The target was putative cystatin-9-like 2, from Hystricomorpha.

Target sequence: MARPPGKRALIWAALLLLWGNQLLGTGDWYLQQDQEDDQREVGLYFPPTMEFVQHTFNQEHKDDEYAYRVERILNVRREQTEDMVFFMTLQLRRTKCKKFQDDLDNCPFQESLRPSNIITCAFSVSTLPWTTEFHLLKKNCSEGPS

Starting minibinder: MKKKKYRRRKYLRRLRRLRRKLDKKLKKEKNPKKKLSLRLYKKLVKQVMKQADEVDLDFMEKFIKAIEKFLAKN

Computed backbone of the complex, before any changes:
Amino acid sequence: MARPPGKRALIWAALLLLWGNQLLGTGDWYLQQDQEDDQREVGLYFPPTMEFVQHTFNQEHKDDEYAYRVERILNVRREQTEDMVFFMTLQLRRTKCKKFQDDLDNCPFQESLRPSNIITCAFSVSTLPWTTEFHLLKKNCSEGPS
Amino acid sequence: MKKKKYRRRKYLRRLRRLRRKLDKKLKKEKNPKKKLSLRLYKKLVKQVMKQADEVDLDFMEKFIKAIEKFLAKN
């Protein structure tokens, strides 16, 4: 028989998916739990990780007295190895505020259309989440939108 | 069931107090490294509180203790 009873049919798909999903009440839950755990971990740790990255970018970008703020998050990927590692691609845009002002989150962007006002960077960052230990592993930036 | 709900409410009250302490220290802190740590803790507290119903209670306890240790040292 080239295919299970019914084609990926209701019963075979249901039993295989139920074995992973429903048979023990835990199968589908395990797969869904892994995705939900990943989404929860990103939700908890990506915002402080992104703030660390933004801060570090502004520290290293010394030739500009104005601070950059993340305008767009182009992608985020998380990997759990020995540490939690984030890979993110961010568009940072130059703001009207200088680097040492406290309220960057509310600082407006400069409205100029100059390409130099937008910098797109790919970052890799490791973190030990509850200790605020963040380490920038790799940074690759280019001027302009991605 | 009731004990988990009570623990979570207690931890949330503690986090709100710690958030206020972090804010106070952040306004007075001049050391850039310590300022960054304070901002990162403040942001993480915000995220934990947003997802409080989904966060593991043992993690919340560890997190609260880490903030308290950081504040006592700094």

All structures and binding outcomes here were predicted by computer, and none was measured.

The predicted outcome of the first step, L44Y, was a gain in binding. In the binder's second helix, Leu44 had rested against target Tyr45 and Pro48. Tyrosine kept both contacts, reached Phe134 and hydrogen-bonded to the backbone of Thr131, while binder Ser37 gained a hydrogen bond to Thr132. A larger ring with a polar tip seemed to suit this site, and the variant became the template.

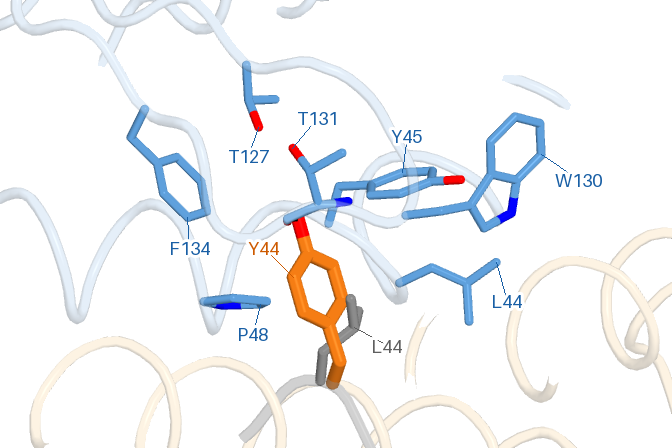
L44Y near target Tyr45, Pro48, Thr131 and Phe134, with the old side chain gray, the new one orange and target residues blue. Only one of the repeated predictions is pictured each time, with dashes for its possible hydrogen bonds; only those that persist from model to model count as bonds in the text.

The model suggested that Q47L left affinity far lower than before. Binder Gln47 had lain against target Leu44 and Pro47. Leucine might seem a natural partner for these nonpolar residues, but the variant could not be placed reliably on the target, leaving the cause unclear. Gln47 stayed.

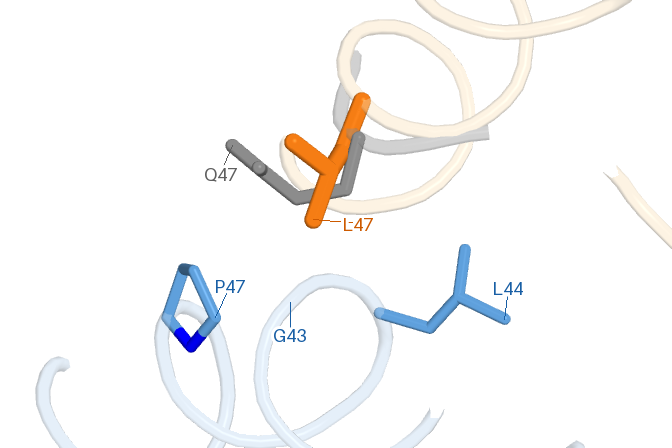
Q47L laid onto the earlier pose, beside target Gly43, Leu44 and Pro47.

F59E was predicted to improve binding. In the binder's third helix, Phe59 had touched target Leu44, Tyr45 and Trp130, whereas glutamate touched only Trp130. Binder Gln51 picked up target Gly43 and binder Val55 picked up target Leu44, though binder Lys43 lost a salt bridge to Asp105. Removing the ring may have let the binder settle differently. Glu59 was carried forward.

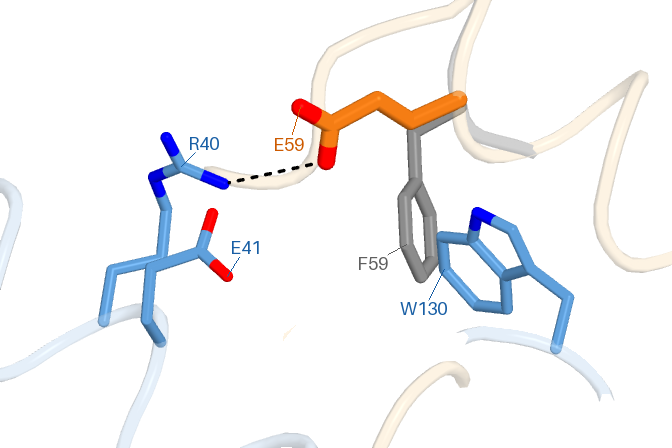
F59E near target Arg40, Glu41 and Trp130, with the old binder laid onto the new pose.

Predicted binding after K43F+Y44F was much weaker, and no dependable pose emerged. Binder Lys43 had lain along target Pro47 and Pro48 and paired with Glu51. The substitutions removed both its charge and the hydroxyl of binder Tyr44, and either loss could have mattered. The template was unchanged.

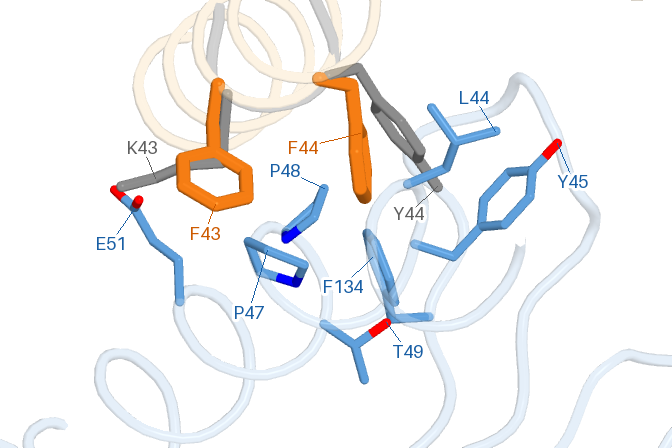
K43F+Y44F laid onto the earlier pose, near target Tyr45, Pro47, Pro48, Glu51 and Phe134.

With Y41H, the binder was predicted to grip the target far worse. Binder Tyr41 had touched target Thr131 and Thr132 and hydrogen-bonded to the backbone of Trp130. Histidine kept only Thr132, and binder Ser37 stopped packing against that residue. The smaller ring was probably too short to span this target loop, and it was dropped.

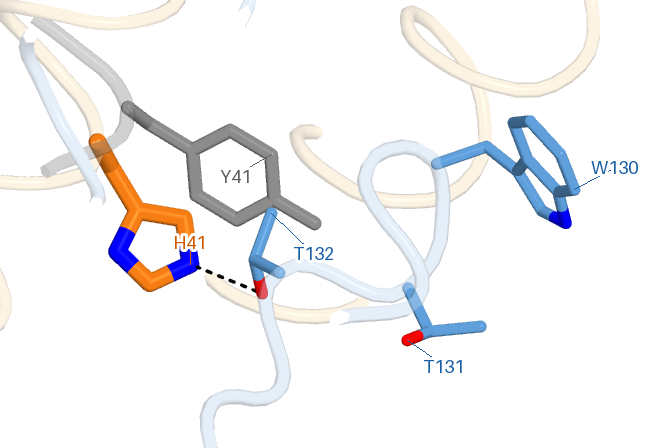
Y41H beside target Trp130, Thr131 and Thr132.

The computed outcome of K5R+S37H+Q51M was a gain in binding. Binder position 5, in the first helix, had no lasting target contact either way, and His37 reproduced the serine's hydrogen bond and packing with target Thr132. Met51 gave up the glutamine's hydrogen bond to the backbone of target Gly43, but still lay against Gly43 and Leu44 and added Arg40. Binder Gln47 now bonded to that backbone instead. The flexible, nonpolar methionine may have fitted this surface better, though its share could not be separated out. All three entered the template.

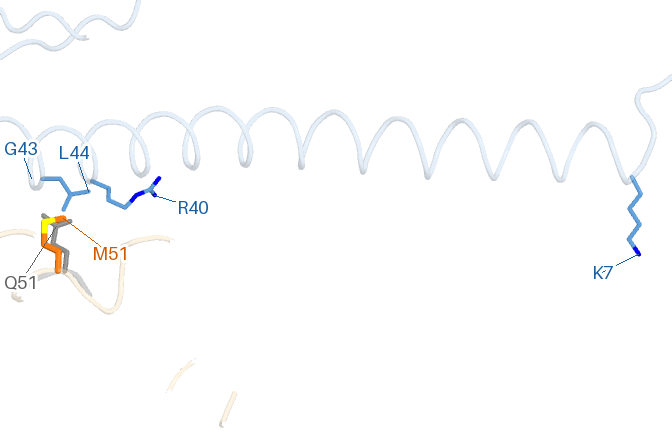
Q51M near target Arg40, Gly43 and Leu44.

The model suggested that Y41W left affinity higher than before. In this template, binder Tyr41 touched only target Thr132, while tryptophan covered Trp130, Thr131 and Thr132. Broader coverage of the loop plausibly accounted for the gain, and Trp41 was kept.

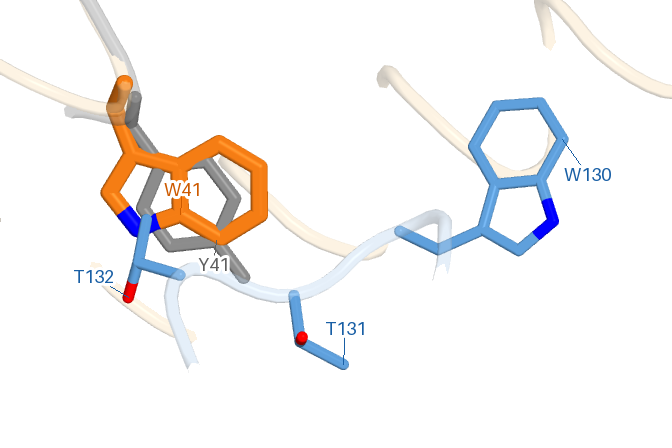
Y41W against target Trp130, Thr131 and Thr132.

L36H was expected to impair binding. Binder Leu36 had touched target His55, and histidine added Glu51 and Phe52. Binder Pro32 and Arg39 also gained packing, against Phe100 and Glu51 respectively. However, binder His37 lost its hold on Thr132, and Arg39 lost a hydrogen bond to His55. These losses may have outweighed the new contacts, and Leu36 remained.

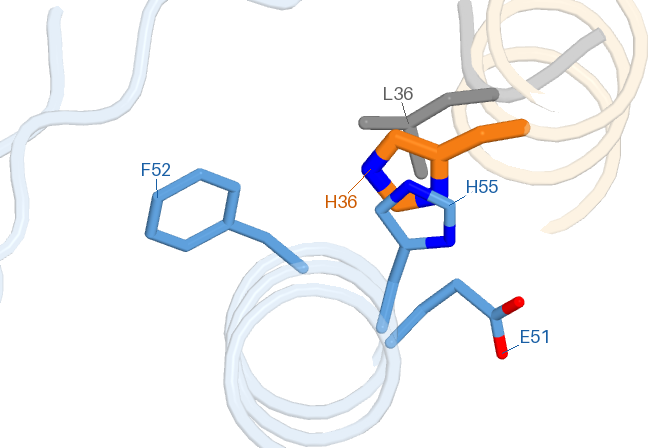
L36H beside target Glu51, Phe52 and His55.

Modelled binding after E54Q+F63L was stronger. Binder Gln54 stayed against target Arg40 and added a backbone hydrogen bond to it, while Leu63 touched target Trp130 as the phenylalanine had. Elsewhere on the binder, Glu59 formed a salt bridge with Arg40, Tyr44 bonded to the backbone of Trp130, and Lys62 came against Trp130. Tyr44 lost Phe134, and a salt bridge from binder Lys43 to Asp105 was lost. The pair may have helped by reseating the binder around Arg40 and Trp130, and both joined the template.

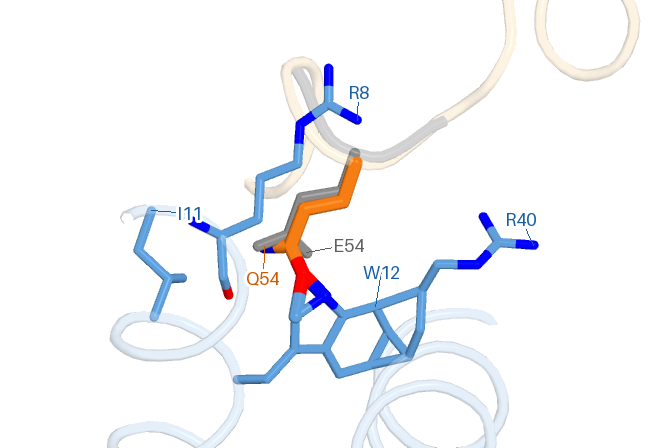
E54Q near target Arg8, Ile11, Trp12 and Arg40, with the old binder laid onto the new pose.

With P32E+L36H, the binder was expected to grip the target about the same. Binder Glu32 reached target Phe100, where proline had made no lasting contact, and His36 added Phe52 to His55. Binder Arg39 lost its salt bridge to Glu51. The earlier cost of L36H did not recur, but either Glu32 or the newer template could have been responsible. Neither substitution was kept.

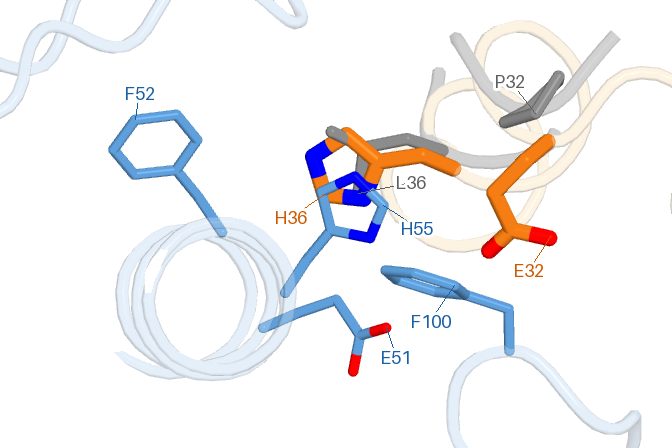
P32E+L36H near target Glu51, Phe52, His55 and Phe100.

The predicted outcome of K50S was no real change in binding. Neither lysine nor serine at this position in the binder's second helix held a contact with the target, which likely explained the indifference. Lys50 was retained.

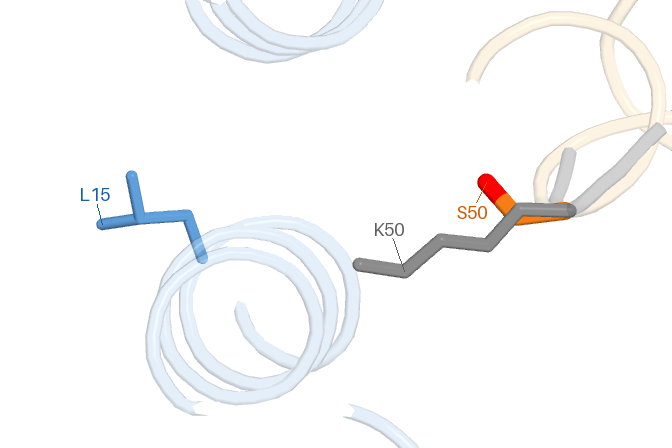
K50S with target Leu15.

The model suggested that P32E+W41Y left affinity about where it was. Binder Glu32 again met target Phe100, while tyrosine at 41 gave up Trp130 and Thr131 and kept Thr132. The changes might have offset each other, or both might have mattered little. The template stood.

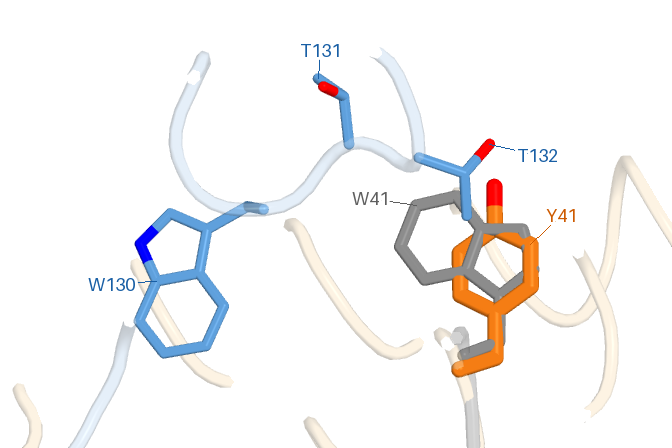
W41Y beside target Trp130, Thr131 and Thr132.

N31D+D53N+K62E made little difference to predicted binding. Binder positions 31, in a loop, and 53, in the second helix, had no persistent target contacts before or after. Glu62 lay against target Trp130 as lysine had, suggesting that this contact did not depend on charge. None was adopted.

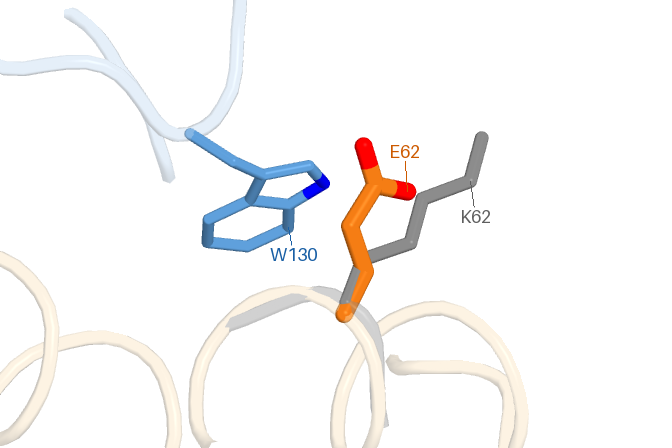
K62E beside target Trp130.

Predicted binding after L40F was weaker. Binder Leu40 had nestled among target Pro48, Glu51, Phe52, Thr132 and Phe134, and phenylalanine kept all but Pro48. Binder Tyr44 lost its bond to the Trp130 backbone, and Glu59 traded its salt bridge with target Arg40 for a hydrogen bond to Trp130. The rigid ring may have been too bulky for this largely nonpolar site, shifting the binder. Leu40 stayed.

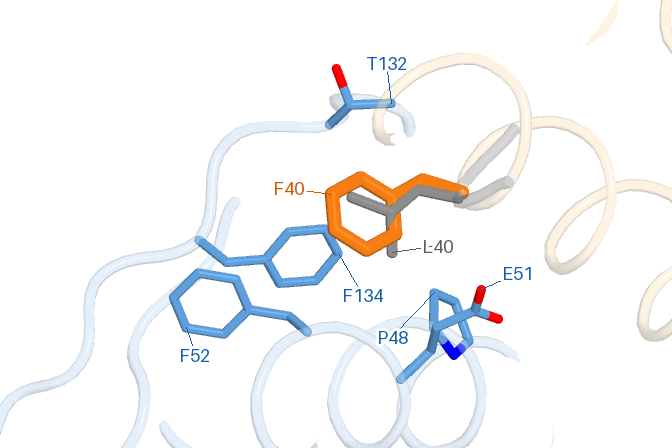
L40F among target Pro48, Glu51, Phe52, Thr132 and Phe134.

With W41Y alone, the modelled grip on the target was about the same. Binder Tyr41 again touched only target Thr132, while binder Val55 gained contact with Trp130. The earlier advantage of tryptophan thus seemed to depend on context, perhaps because other residues now held Trp130. The template kept Trp41.

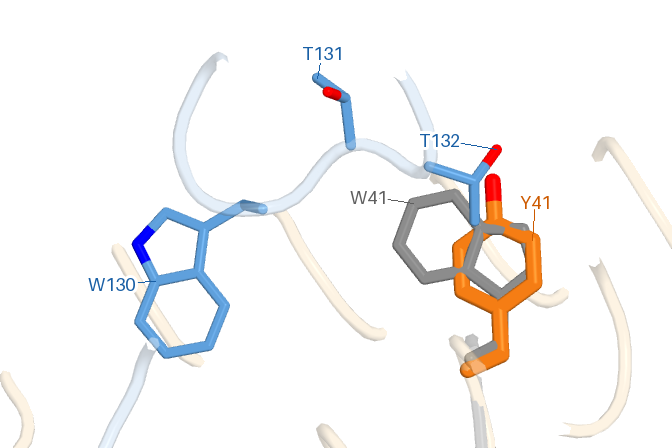
W41Y next to target Trp130, Thr131 and Thr132.

The computed outcome of P32E+L36H+W41Y was no real change in binding. The earlier shifts recurred together: binder Glu32 met target Phe100, His36 added Phe52, Tyr41 kept only Thr132, and Arg39 lost its salt bridge to Glu51. Extra contacts at this end of the helix again brought no net benefit, and the set was not kept.

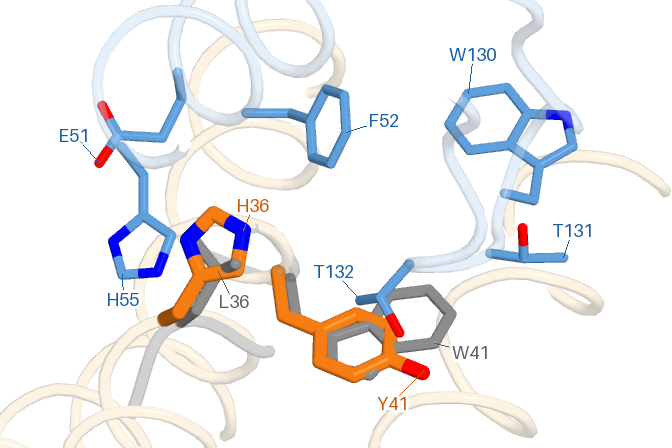
L36H and W41Y near target Glu51, Phe52, His55, Trp130, Thr131 and Thr132.

The model suggested that Q47L+D53A+E59K left affinity lower than before. Binder Leu47 kept target Leu44 and Pro47 and added Pro48, but could not make the glutamine's hydrogen bond to the Gly43 backbone. Position 53 remained out of contact. Binder Lys59 paired with target Glu41 instead of Arg40 and made a backbone hydrogen bond to Trp130. Binder Leu40 lost Phe52, and Tyr44 and Gln54 lost their hydrogen bonds to Trp130 and Arg40 respectively. Q47L was a suspect given its result alone, but the charge reversal could also have contributed. The template was unchanged.

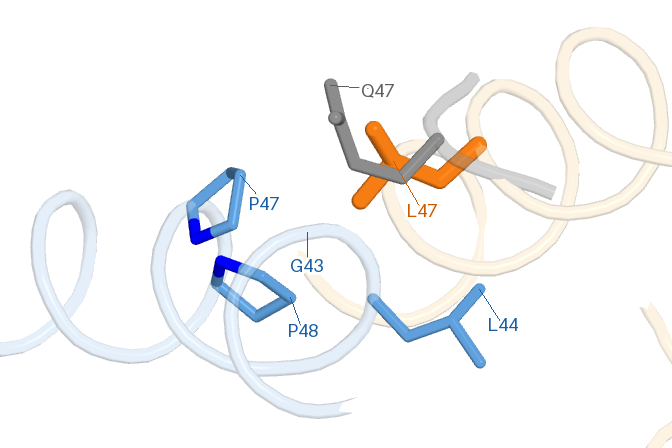
Q47L near target Gly43, Leu44, Pro47 and Pro48.

L36S+K43F+Y44I was predicted to impair binding severely, and the model found no trustworthy placement. The substitutions took away the leucine that touched target His55, the lysine that paired with Glu51, and the tyrosine that bonded to the backbones of Trp130 and Thr131. As in the other step containing K43F, the individual effects could not be separated. The variant was discarded.

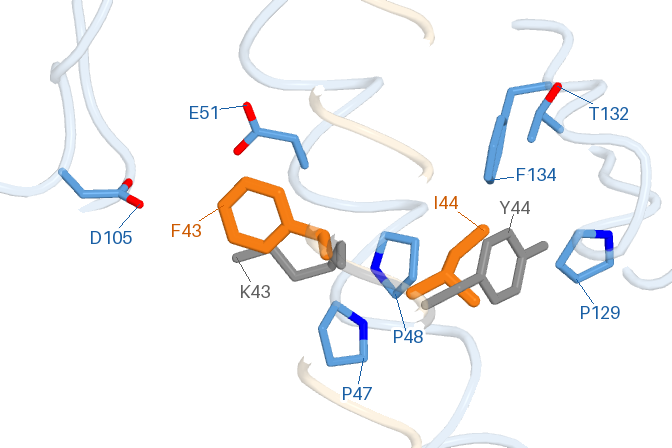
K43F and Y44I laid onto the earlier pose, near target Pro47, Pro48, Glu51 and Phe134.

The best design overall was the template reached with E54Q+F63L. It carried K5R+S37H+Y41W+L44Y+Q51M+E54Q+F59E+F63L, had a confidently modelled interface, and was predicted to bind far better than the starting minibinder.

Final sequence: MKKKRYRRRKYLRRLRRLRRKLDKKLKKEKNPKKKLHLRLWKKYVKQVMKMADQVDLDEMEKLIKAIEKFLAKN

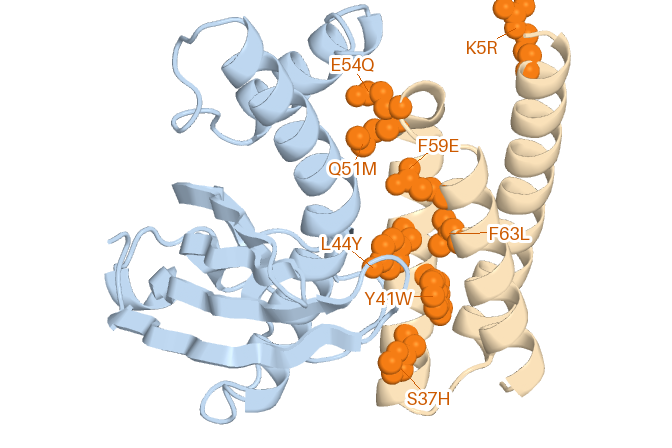
The final complex, with the target pale blue, the binder pale orange and the side chains that differ from the start as orange spheres.

The predictions favored a binder whose second helix lay along the target's helical stretch from Arg40 to His55 and against its loop from Trp130 to Thr132. At the center, they preferred leucine to phenylalanine at binder position 40. Position 44 did best with tyrosine, which packed against target Tyr45 and Pro48 while bonding to the loop backbone. Position 41 called for a large aromatic, either tryptophan or, in the later template, tyrosine.

Around that center, the favored design paired binder Lys35 with target Asp102, and binder Arg39 and Lys43 with Glu51, although none of these was tested alone. Binder Leu36 touched His55, His37 bonded to Thr132, and Gln47 bonded to the Gly43 backbone. Binder Met51, Gln54 and Glu59 gathered around target Arg40, with glutamate preferred to phenylalanine at 59, while Val48, Lys62 and Leu63 lay against Trp130.

The predictions argued against histidine at binder position 41, phenylalanine at 40, leucine at 47, and replacing Lys43 and Tyr44 together with nonpolar residues. Histidine at 36 was at best neutral, and the substitutions tried at 31, 32, 50, 53 and 62 offered no evident gain.